Researcher: The starting design is an 83-residue minibinder against shikimate dehydrogenase (NADP(+)) from Bacillota.

The target sequence is: MERRISGYTTLIGLLATPIKHTSSPKMHNEAFRYLGLDYAYLAFEVGNDGLEDAVKGLKAMQARGCNVSMPNKTVIHKYLDKLTPAAELAGAVNTVINDNGVLTGHITDGVGYMRSLSDAGFDVIGKKMTIVGAGGAATAICIQAALDGVAELSIFNQDDEFFARAEETVKKINEKTNCKAKLFRLEDKEALRAEIATSAIFTNGTGMGMKPYVGQTYIEKDMLRPDLIVSDVVYQPAKTRLLELAEEVGCPTINGLGMMLFQGAEAFKCWTGQEMPIEHMKEFLFGDK

The starting binder is: MDDELTEDQRYAVEQWLRSGGDAARDAAKAILREQSEEVLDEILDSAAAKFALGEFKSPDEYEAYRELNNYAADLLEELQRRR

In silico complex, binder last:
């Protein structure tokens, strides 16, 4: 099926820098082609300095919406009309929906993560999650897990400049959801061991395990047990040191490929009202991996 | 010819990404200029994963990854046009 660009074609943008070799256009344009949807996804080289103009431009051109990535995710809310609860709590937007000039900001990283767990057959609702990280991905995961009904969150972060953000995230979760969240210093390895011991799932929400930290993990092997689900947001490499250790122990494992796919699928549904063709997209994106 | 960076080359590139600085950047760029399409494509895939994660410890780290991405992408495009 051959796509043709015309005056009827609906625009979806990506506002980020850098945009060379981003995979998002490949993902969404193939889904449009497969479903016969008259949309086009284009990436635009936009940083904070040009962001307001880009948003106003997309609105003026009646684009259906956009994705948002680094460095714009925490800034773009200034130029939007409203935020979903997830985006408001997370303090970040990766998806903008334009409903006849009303711009709504949303974040799909967390729902994409939770959907990746359920797609893999992992049920964490009503259970305890231990997670490392206070960056964008980790924050979105914590917020959405709490909104979805994870009962307890034990959040570990290094005692660094992001620790105050983690404190704020815990406060928001405890005030706005039924989830009970606690924050710990990652340097406290005995606390980490203790919290994992009572958790249904452990999640690495950081870049530990990808370049330049290939072969490294925060986790000691004796913290793992076969009934613990071990999840890593890293997907390059597909099998991190954490996941290697988890497999040696016999843990069920999941890497970040599902989260990457499902965050895109959720944005796609927001724009088109249609489900991304998941099995086709897995083959198209990951068939040789 | 090998389809990956040597250990020394990898270390030099990682020095730029971790700490920045003009000398580390220049050394890394010199290494990148000699790499095959396959190596450059893998480097770009890794950078894309880092941007998707959105976790940078400093503005310098972010800027190094952004500059690496654009430089490697330009090199890859030039190699492809020469074919």
């Amino acid at each position: 099926m051959e796509r043709r660009i015309s005056g009827y074609t609906t625009l979806i943008g990506l506002l980020a820098t850098p945009i060379k070799h981003t995979s998002s256009p490949k993902m969404h344009n193939e889904a449009f082609r497969y479903l016969g949807l008259d949309y086009a996804y284009l990436a635009f080289e936009v940083g904070n300095d040009g962001l307001e103009d880009a948003v106003k431009g997309l609105k003026a051109m009646q684009a259906r919406g956009c994705n948002v990535s680094m460095p714009n995710k925490t800034v773009i809310h200034k130029y939007l009309d409203k935020l979903t609860p997830a985006a408001e709590l997370a303090g970040a937007v990766n998806t903008v929906i334009n409903d006849n000039g009303v711009l709504t900001g949303h974040i799909t990283d967390g729902v994409g993560y939770m959907r990746s767990l359920s797609d893999a057959g992992f049920d964490v609702i009503g259970k305890k999650m231990t997670i490392v990280g206070a960056g964008g991905a980790a924050t979105a995961i914590c917020i959405q897990a709490a909104l979805d009904g994870v009962a307890e969150l034990s959040i570990f972060n290094q005692d660094d400049e992001f620790f105050a953000r983690a404190e704020e995230t815990v406060k928001k979760i405890n005030e706005k959801t039924n989830c009970k969240a606690k924050l710990f210093r990652l340097e406290d390895k005995e606390a980490l061991r203790a919290e994992i011991a009572t958790s249904a799932i452990f999640t690495n929400g950081t870049g530990m395990g990808m370049k330049p930290y290939v072969g490294q993990t925060y986790i000691e092997k004796d913290m793992l047990r076969p009934d613990l689900i071990v999840s890593d947001v890293v997907y390059q490499p597909a099998k991190t040191r954490l996941l290697e250790l988890a497999e040696e122990v016999g843990c069920p494992t999941i890497n970040g490929l599902g989260m990457m796919l499902f965050q895109g699928a959720e944005a796609f549904k927001c724009w088109t009202g249609q489900e991304m063709p998941i099995e086709h997209m897995k083959e198209f994106l990951f068939g040789d991996k | 010819m090998d389809d990956e960076l040597t250990e020394d080359q990898r270390y030099a590139v990682e020095q730029w990404l971790r700490s920045g600085g003009d000398a580390a950047r220049d050394a890394a760029k010199a290494i990148l200029r000699e790499q095959s399409e396959e190596v450059l494509d893998e480097i770009l895939d890794s950078a894309a994963a880092k941007f998707a994660l959105g976790e940078f410890k400093s503005p310098d780290e972010y800027e190094a990854y952004r500059e690496l991405n654009n430089y490697a992408a330009d090199l890859l495009e030039e190699l492809q046009r020469r074919r």

How does it sit?

Modeller: Every structure and outcome here comes from computation, and no affinity is measured. The binder mainly uses helix 3, helix 4 and the loop between them. On helix 3, L44 rests against target H21, A49 against M210, F51 against P18, and L53 against T206 and V233. In the loop, E55, F56 and K57 reach target T206, G207, M70 and Q158. Helix 4 covers target T17, P18, K20, M70 and P71, while E14 on helix 1 meets target P212.

Researcher: Take S46H, K50R, F51Y and F56L. On helix 3, S46 and K50 graze target M210, and S46 also K211. F51 lies against target P18, and F56 against M70. Relative to the start, is this a tighter or looser predicted binder?

Modeller: Much looser, so the start remains the baseline. H46 hydrogen-bonds to the target's K211 backbone, R50 stays peripheral, and L56 keeps target M70. Y51 leaves target P18 to hydrogen-bond with S69 and the M70 backbone. That shift may be costly, but the contacts don't clearly explain so large a drop.

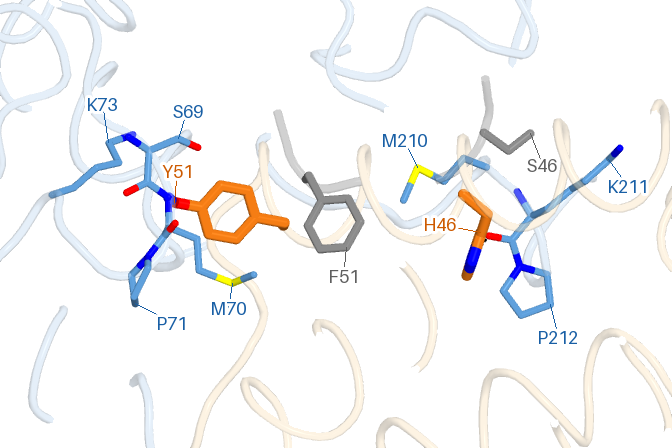
F51Y and S46H near target S69, M70, M210 and K211, with old side chains gray, new ones orange and target residues blue. Throughout, dashed lines are the polar contacts of just the one model drawn; a bond that most other predictions lack is treated as absent in the text.

Researcher: Consider E55Q, F56I, N70V and L76R. E55 contacts target T206 and hydrogen-bonds to the G207 backbone, and F56 meets target M70. On helix 4, N70 skims target P18, K20 and E45, and L76 skims H21. Does this set help or harm predicted binding?

Modeller: It harms it badly, and the binder can no longer be placed reliably. E55's carboxylate may suit that backbone site better than an amide, but no single mutation can be blamed.

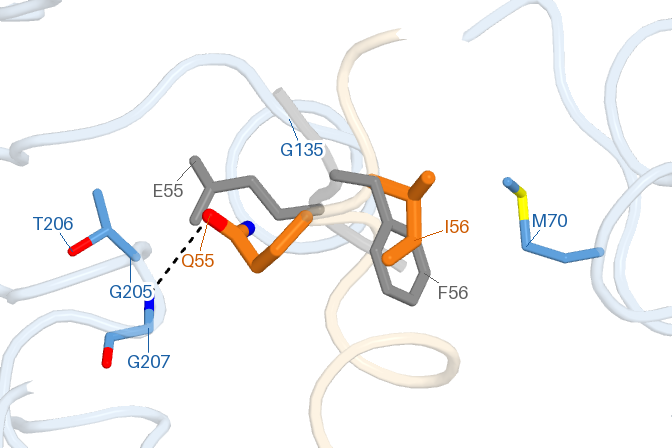
E55Q and F56I with target M70, T206 and G207.

Researcher: What about L44T, S46M, N69E and N70M? L44 leans on target H21 and helix 4's N69 on P18, while S46 and N70 make only glancing contacts. Is binding expected to be compromised?

Modeller: Yes, severely, with no dependable arrangement to inspect. Shortening L44 may remove useful packing, and a charge at 69 may suit the target's proline poorly. Both are guesses.

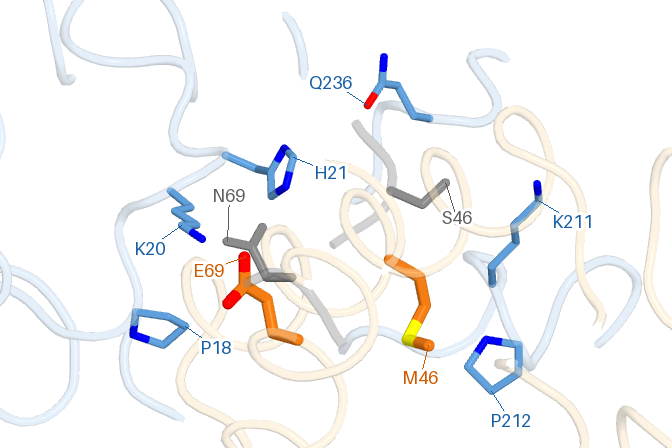
N69E and S46M with target P18, K20, K211 and Q236.

Researcher: Take F56I alone, in the loop against target M70. Is it predicted to be the better binder?

Modeller: No, comparable, so F56 stays. I56 still meets target M70, binder F51 joins it there, and binder G54 gains a backbone hydrogen bond with target G136. A nonaromatic hydrophobe seems sufficient beside this methionine, so F56I alone doesn't explain the earlier collapse.

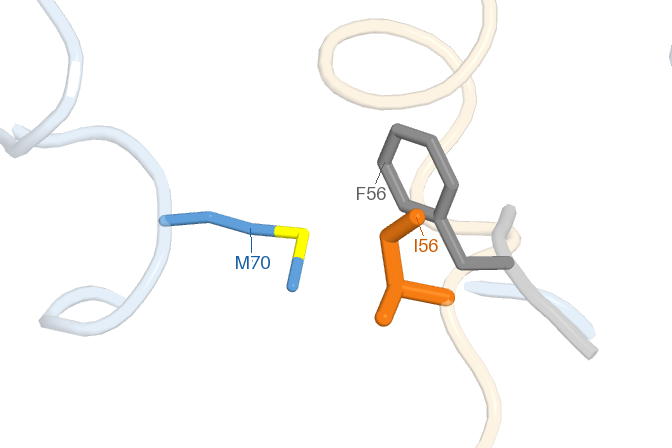
F56I beside target M70.

Researcher: A49Q replaces the helix 3 alanine against target M210. Is the modelled binding tighter or looser than the baseline's?

Modeller: Tighter, and this becomes the baseline. Q49 keeps target M210 and extends to V234, Y235 and Q236, hydrogen-bonding to the backbones of the last two. Glutamine probably gains by spanning a gap that alanine cannot and bringing an amide to the target's main chain.

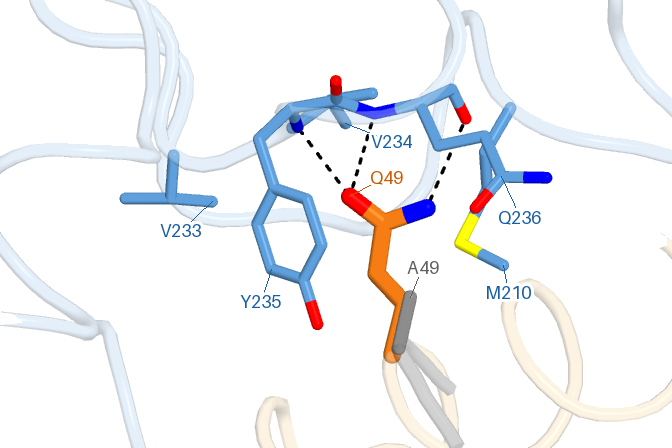
A49Q with target M210, V234, Y235 and Q236.

Researcher: K57P changes a loop lysine that, in this baseline, just brushes target E161. Tell me plainly whether it helps or harms predicted binding.

Modeller: It harms it, so K57 stays. P57 settles against target F162 and binder A48 against H21, but binder N69 loses its hydrogen bond to the target's K20 backbone. Proline may constrain the loop awkwardly, and it removes a positive charge near target D160 and E161.

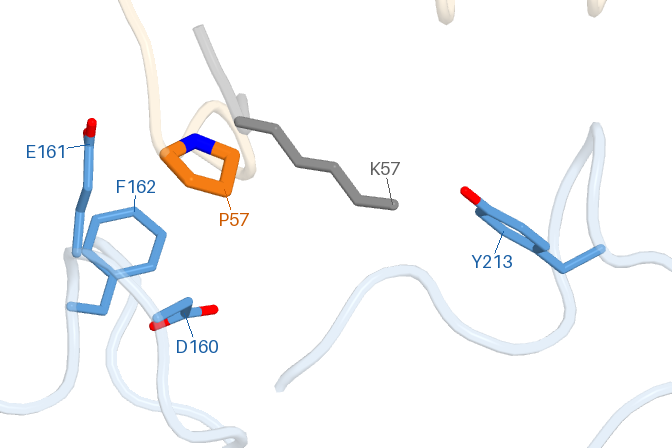
K57P with target D160, E161 and F162.

Researcher: Y62F removes a hydroxyl on helix 4, where the tyrosine hydrogen-bonds to the target's T17 backbone and touches M70. Does that compromise binding?

Modeller: No, predicted binding is intact, and the baseline is unchanged. F62 nestles against target T17, M70 and P71. The ring seems to matter more than the hydrogen bond.

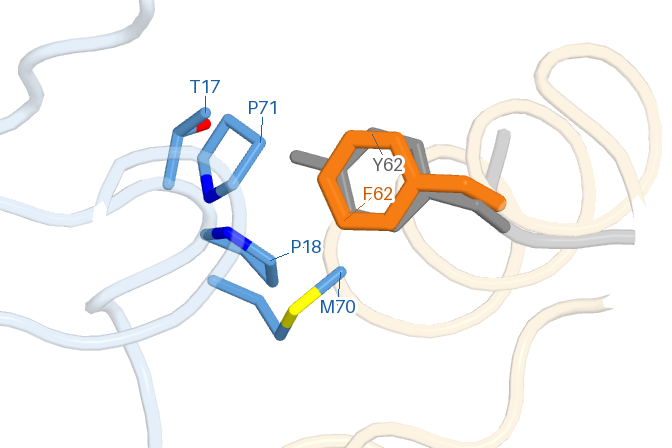
Y62F with target T17, M70 and P71.

Researcher: Now L44K, L53M, N70V and L76A. L44 contacts target H21. L53 lies against target V233 and makes backbone hydrogen bonds with G136 and A137. N70 and L76 hardly reach the target. Is this design predicted to bind better?

Modeller: No, far worse, and its placement is too uncertain to give contacts. Losing the leucine packing at 44 or 53 is a plausible cause, though neither mutation is isolated.

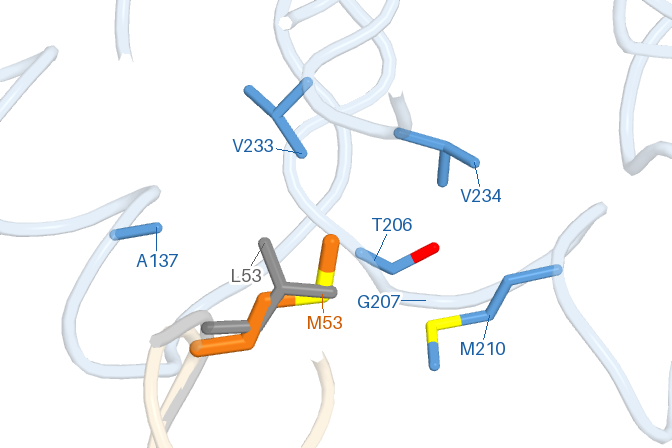
L53M with target A137, T206 and V233.

Researcher: Consider D41E, S46D, A48E and Y62F. On helix 3, D41 hydrogen-bonds to target H21, S46 grazes M210, K211 and Q236, and A48 grazes Y235. Y62 meets target T17 and M70. Is the prediction tighter or looser?

Modeller: Tighter, and all four carry into the new baseline. D46 forms a salt bridge with target K211 and a hydrogen bond with Q236. E48 fits against target T22 and S23, hydrogen-bonding to the serine's side chain and backbone. E41 only brushes target H21, and F62 again covers T17, M70 and P71. Since Y62F alone is neutral, the new polar contacts at 46 and 48 are the likeliest explanation, but their contributions can't be separated.

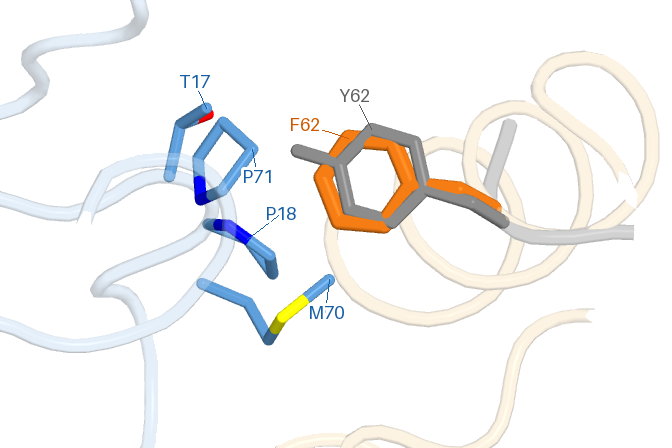
Y62F among target T17, P18, M70 and P71.

Researcher: E42D shortens a helix 3 acid that pairs with target K211 and hydrogen-bonds through its own backbone to Q236. Is that expected to help or harm binding?

Modeller: Neither, really, so E42 stays. D42 keeps the salt bridge and also hydrogen-bonds to target Q236. The flexible lysine can probably accommodate either length.

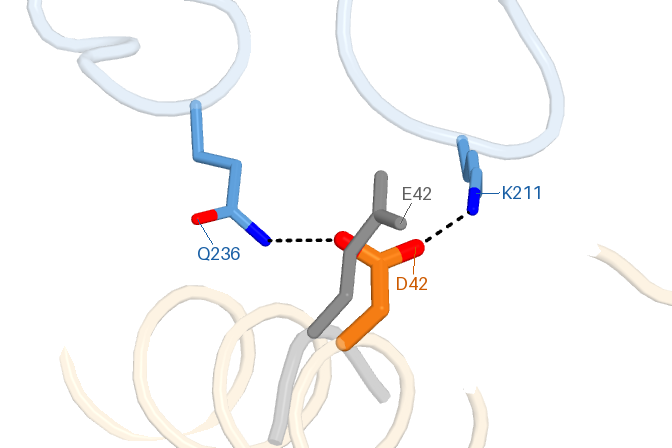
E42D with target K211 and Q236.

Researcher: Take E41A, L44Q, Q49W and R66N. E41 skims target H21 and L44 rests on it. Q49 bonds to the target's Y235 and Q236 backbone, and helix 4's R66 lies across T17 and P18. Tell me if predicted binding is compromised.

Modeller: Yes, heavily. W49 reaches target M259 and M260 and bonds to the V233 backbone, but glutamine's hydrogen bonds are gone. A41 loses steady contact, and Q44 and N66 retain little. Binder E42 loses its salt bridge, and F62 slips from target T17 and P71. Tryptophan's bulk may displace the binder, though thinner packing at 44 and 66 could also be responsible.

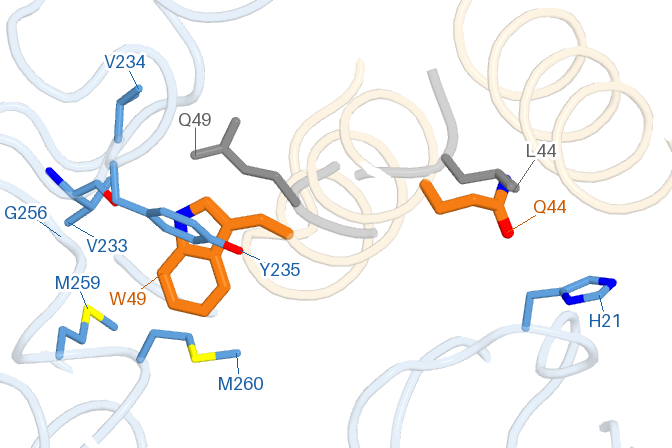
Q49W and L44Q with target H21, V233, Y235, M259 and M260.

Researcher: E14D shortens the helix 1 residue against target P212. Is it the better predicted binder?

Modeller: No, comparable, and E14 stays. D14 still reaches the proline, suggesting this contact doesn't need the extra length.

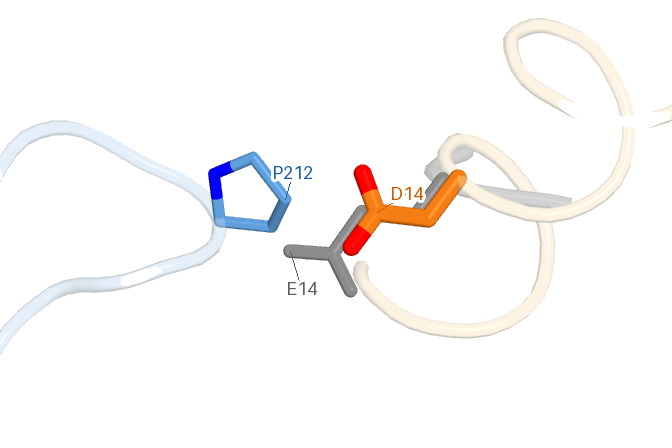
E14D beside target P212.

Researcher: Now D45G, F62H, N70Q and D74E. On helix 3, D45 grazes target H21 and Q236. On helix 4, F62 covers target T17, M70 and P71, N70 is marginal, and D74 forms a salt bridge with target K20. Is modelled binding tighter or looser?

Modeller: Looser, so the baseline holds. G45, H62 and E74 make only faint contacts and Q70 no steady one, although binder D46 adds packing against target K211. Polar histidine may fit the methionine and proline patch poorly, and glycine may weaken the helix. The K20 salt bridge goes too, so the cause is unresolved.

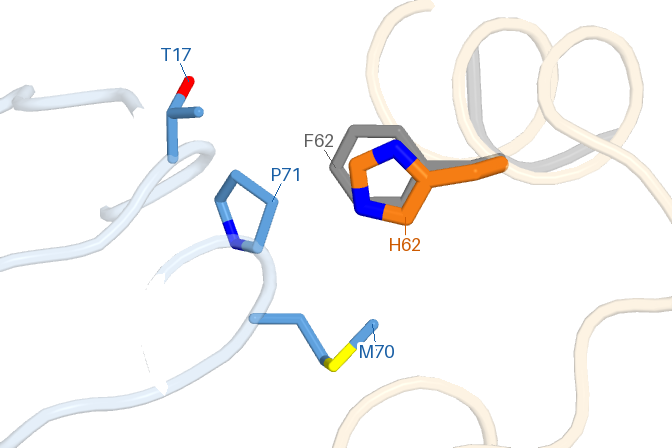
F62H with target T17, M70 and P71.

Researcher: R10Q changes a helix 1 arginine with no lasting target contact. Does it help or harm?

Modeller: Neither, by prediction, so R10 stays. Q10 merely brushes target K211, probably too lightly to matter.

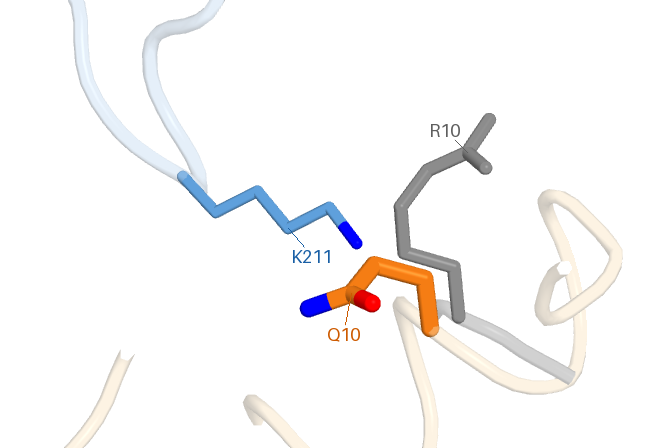
R10Q near target K211.

Researcher: D74M replaces the helix 4 acid paired with target K20. Does it compromise binding?

Modeller: No, computed binding is intact, although M74 has no stable target contact. The baseline keeps D74, but its salt bridge appears dispensable, making that loss a weaker explanation for the drop in the design containing D74E.

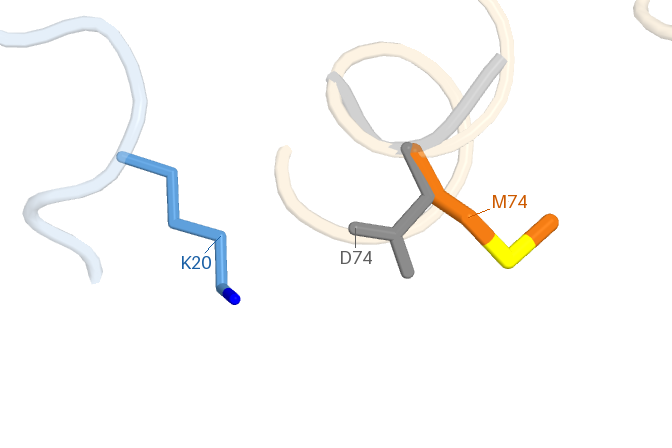
D74M near target K20.

Researcher: Which design is best overall?

Modeller: The one carrying A49Q plus D41E, S46D, A48E and Y62F. It is predicted to bind far better than the start, with a confidently modelled interface.

Its sequence is: MDDELTEDQRYAVEQWLRSGGDAARDAAKAILREQSEEVLEEILDDAEQKFALGEFKSPDEFEAYRELNNYAADLLEELQRRR

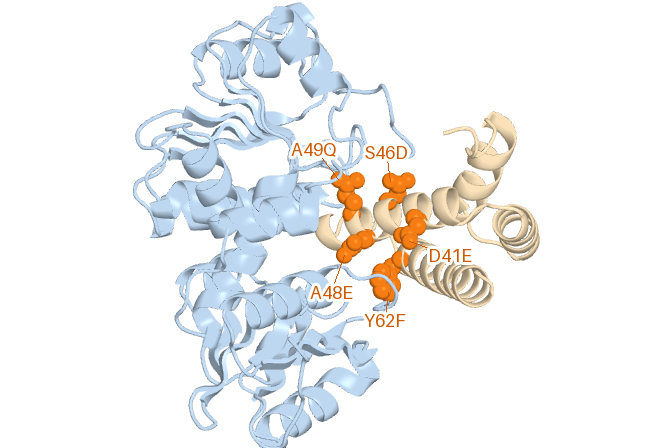
The whole final complex, with the target pale blue, the binder pale orange and side chains that differ from the start as orange spheres.

Researcher: What does this target want from a binder?

Modeller: The predictions favor polar side chains on helix 3 that reach specific partners. The clearest case is glutamine at 49, bonding to the target's Y235 and Q236 backbone. Acids at 46 and 48, facing target K211 and S23, are favored as part of a group, and either acid serves at 42. Near target M70, they favor hydrophobic packing: phenylalanine or isoleucine at 56, and phenylalanine or tyrosine at 62. Positions 10, 14 and 74 tolerate the single mutations described.

Avoid proline at 57. Be wary of tryptophan at 49, histidine at 62 and glycine at 45, and of replacing binder L44, F51, L53, E55, R66 or N69, though those warnings all come from combined mutations. The predictions favor adding contacts while preserving the existing packing against target P18, H21, T206 and V233.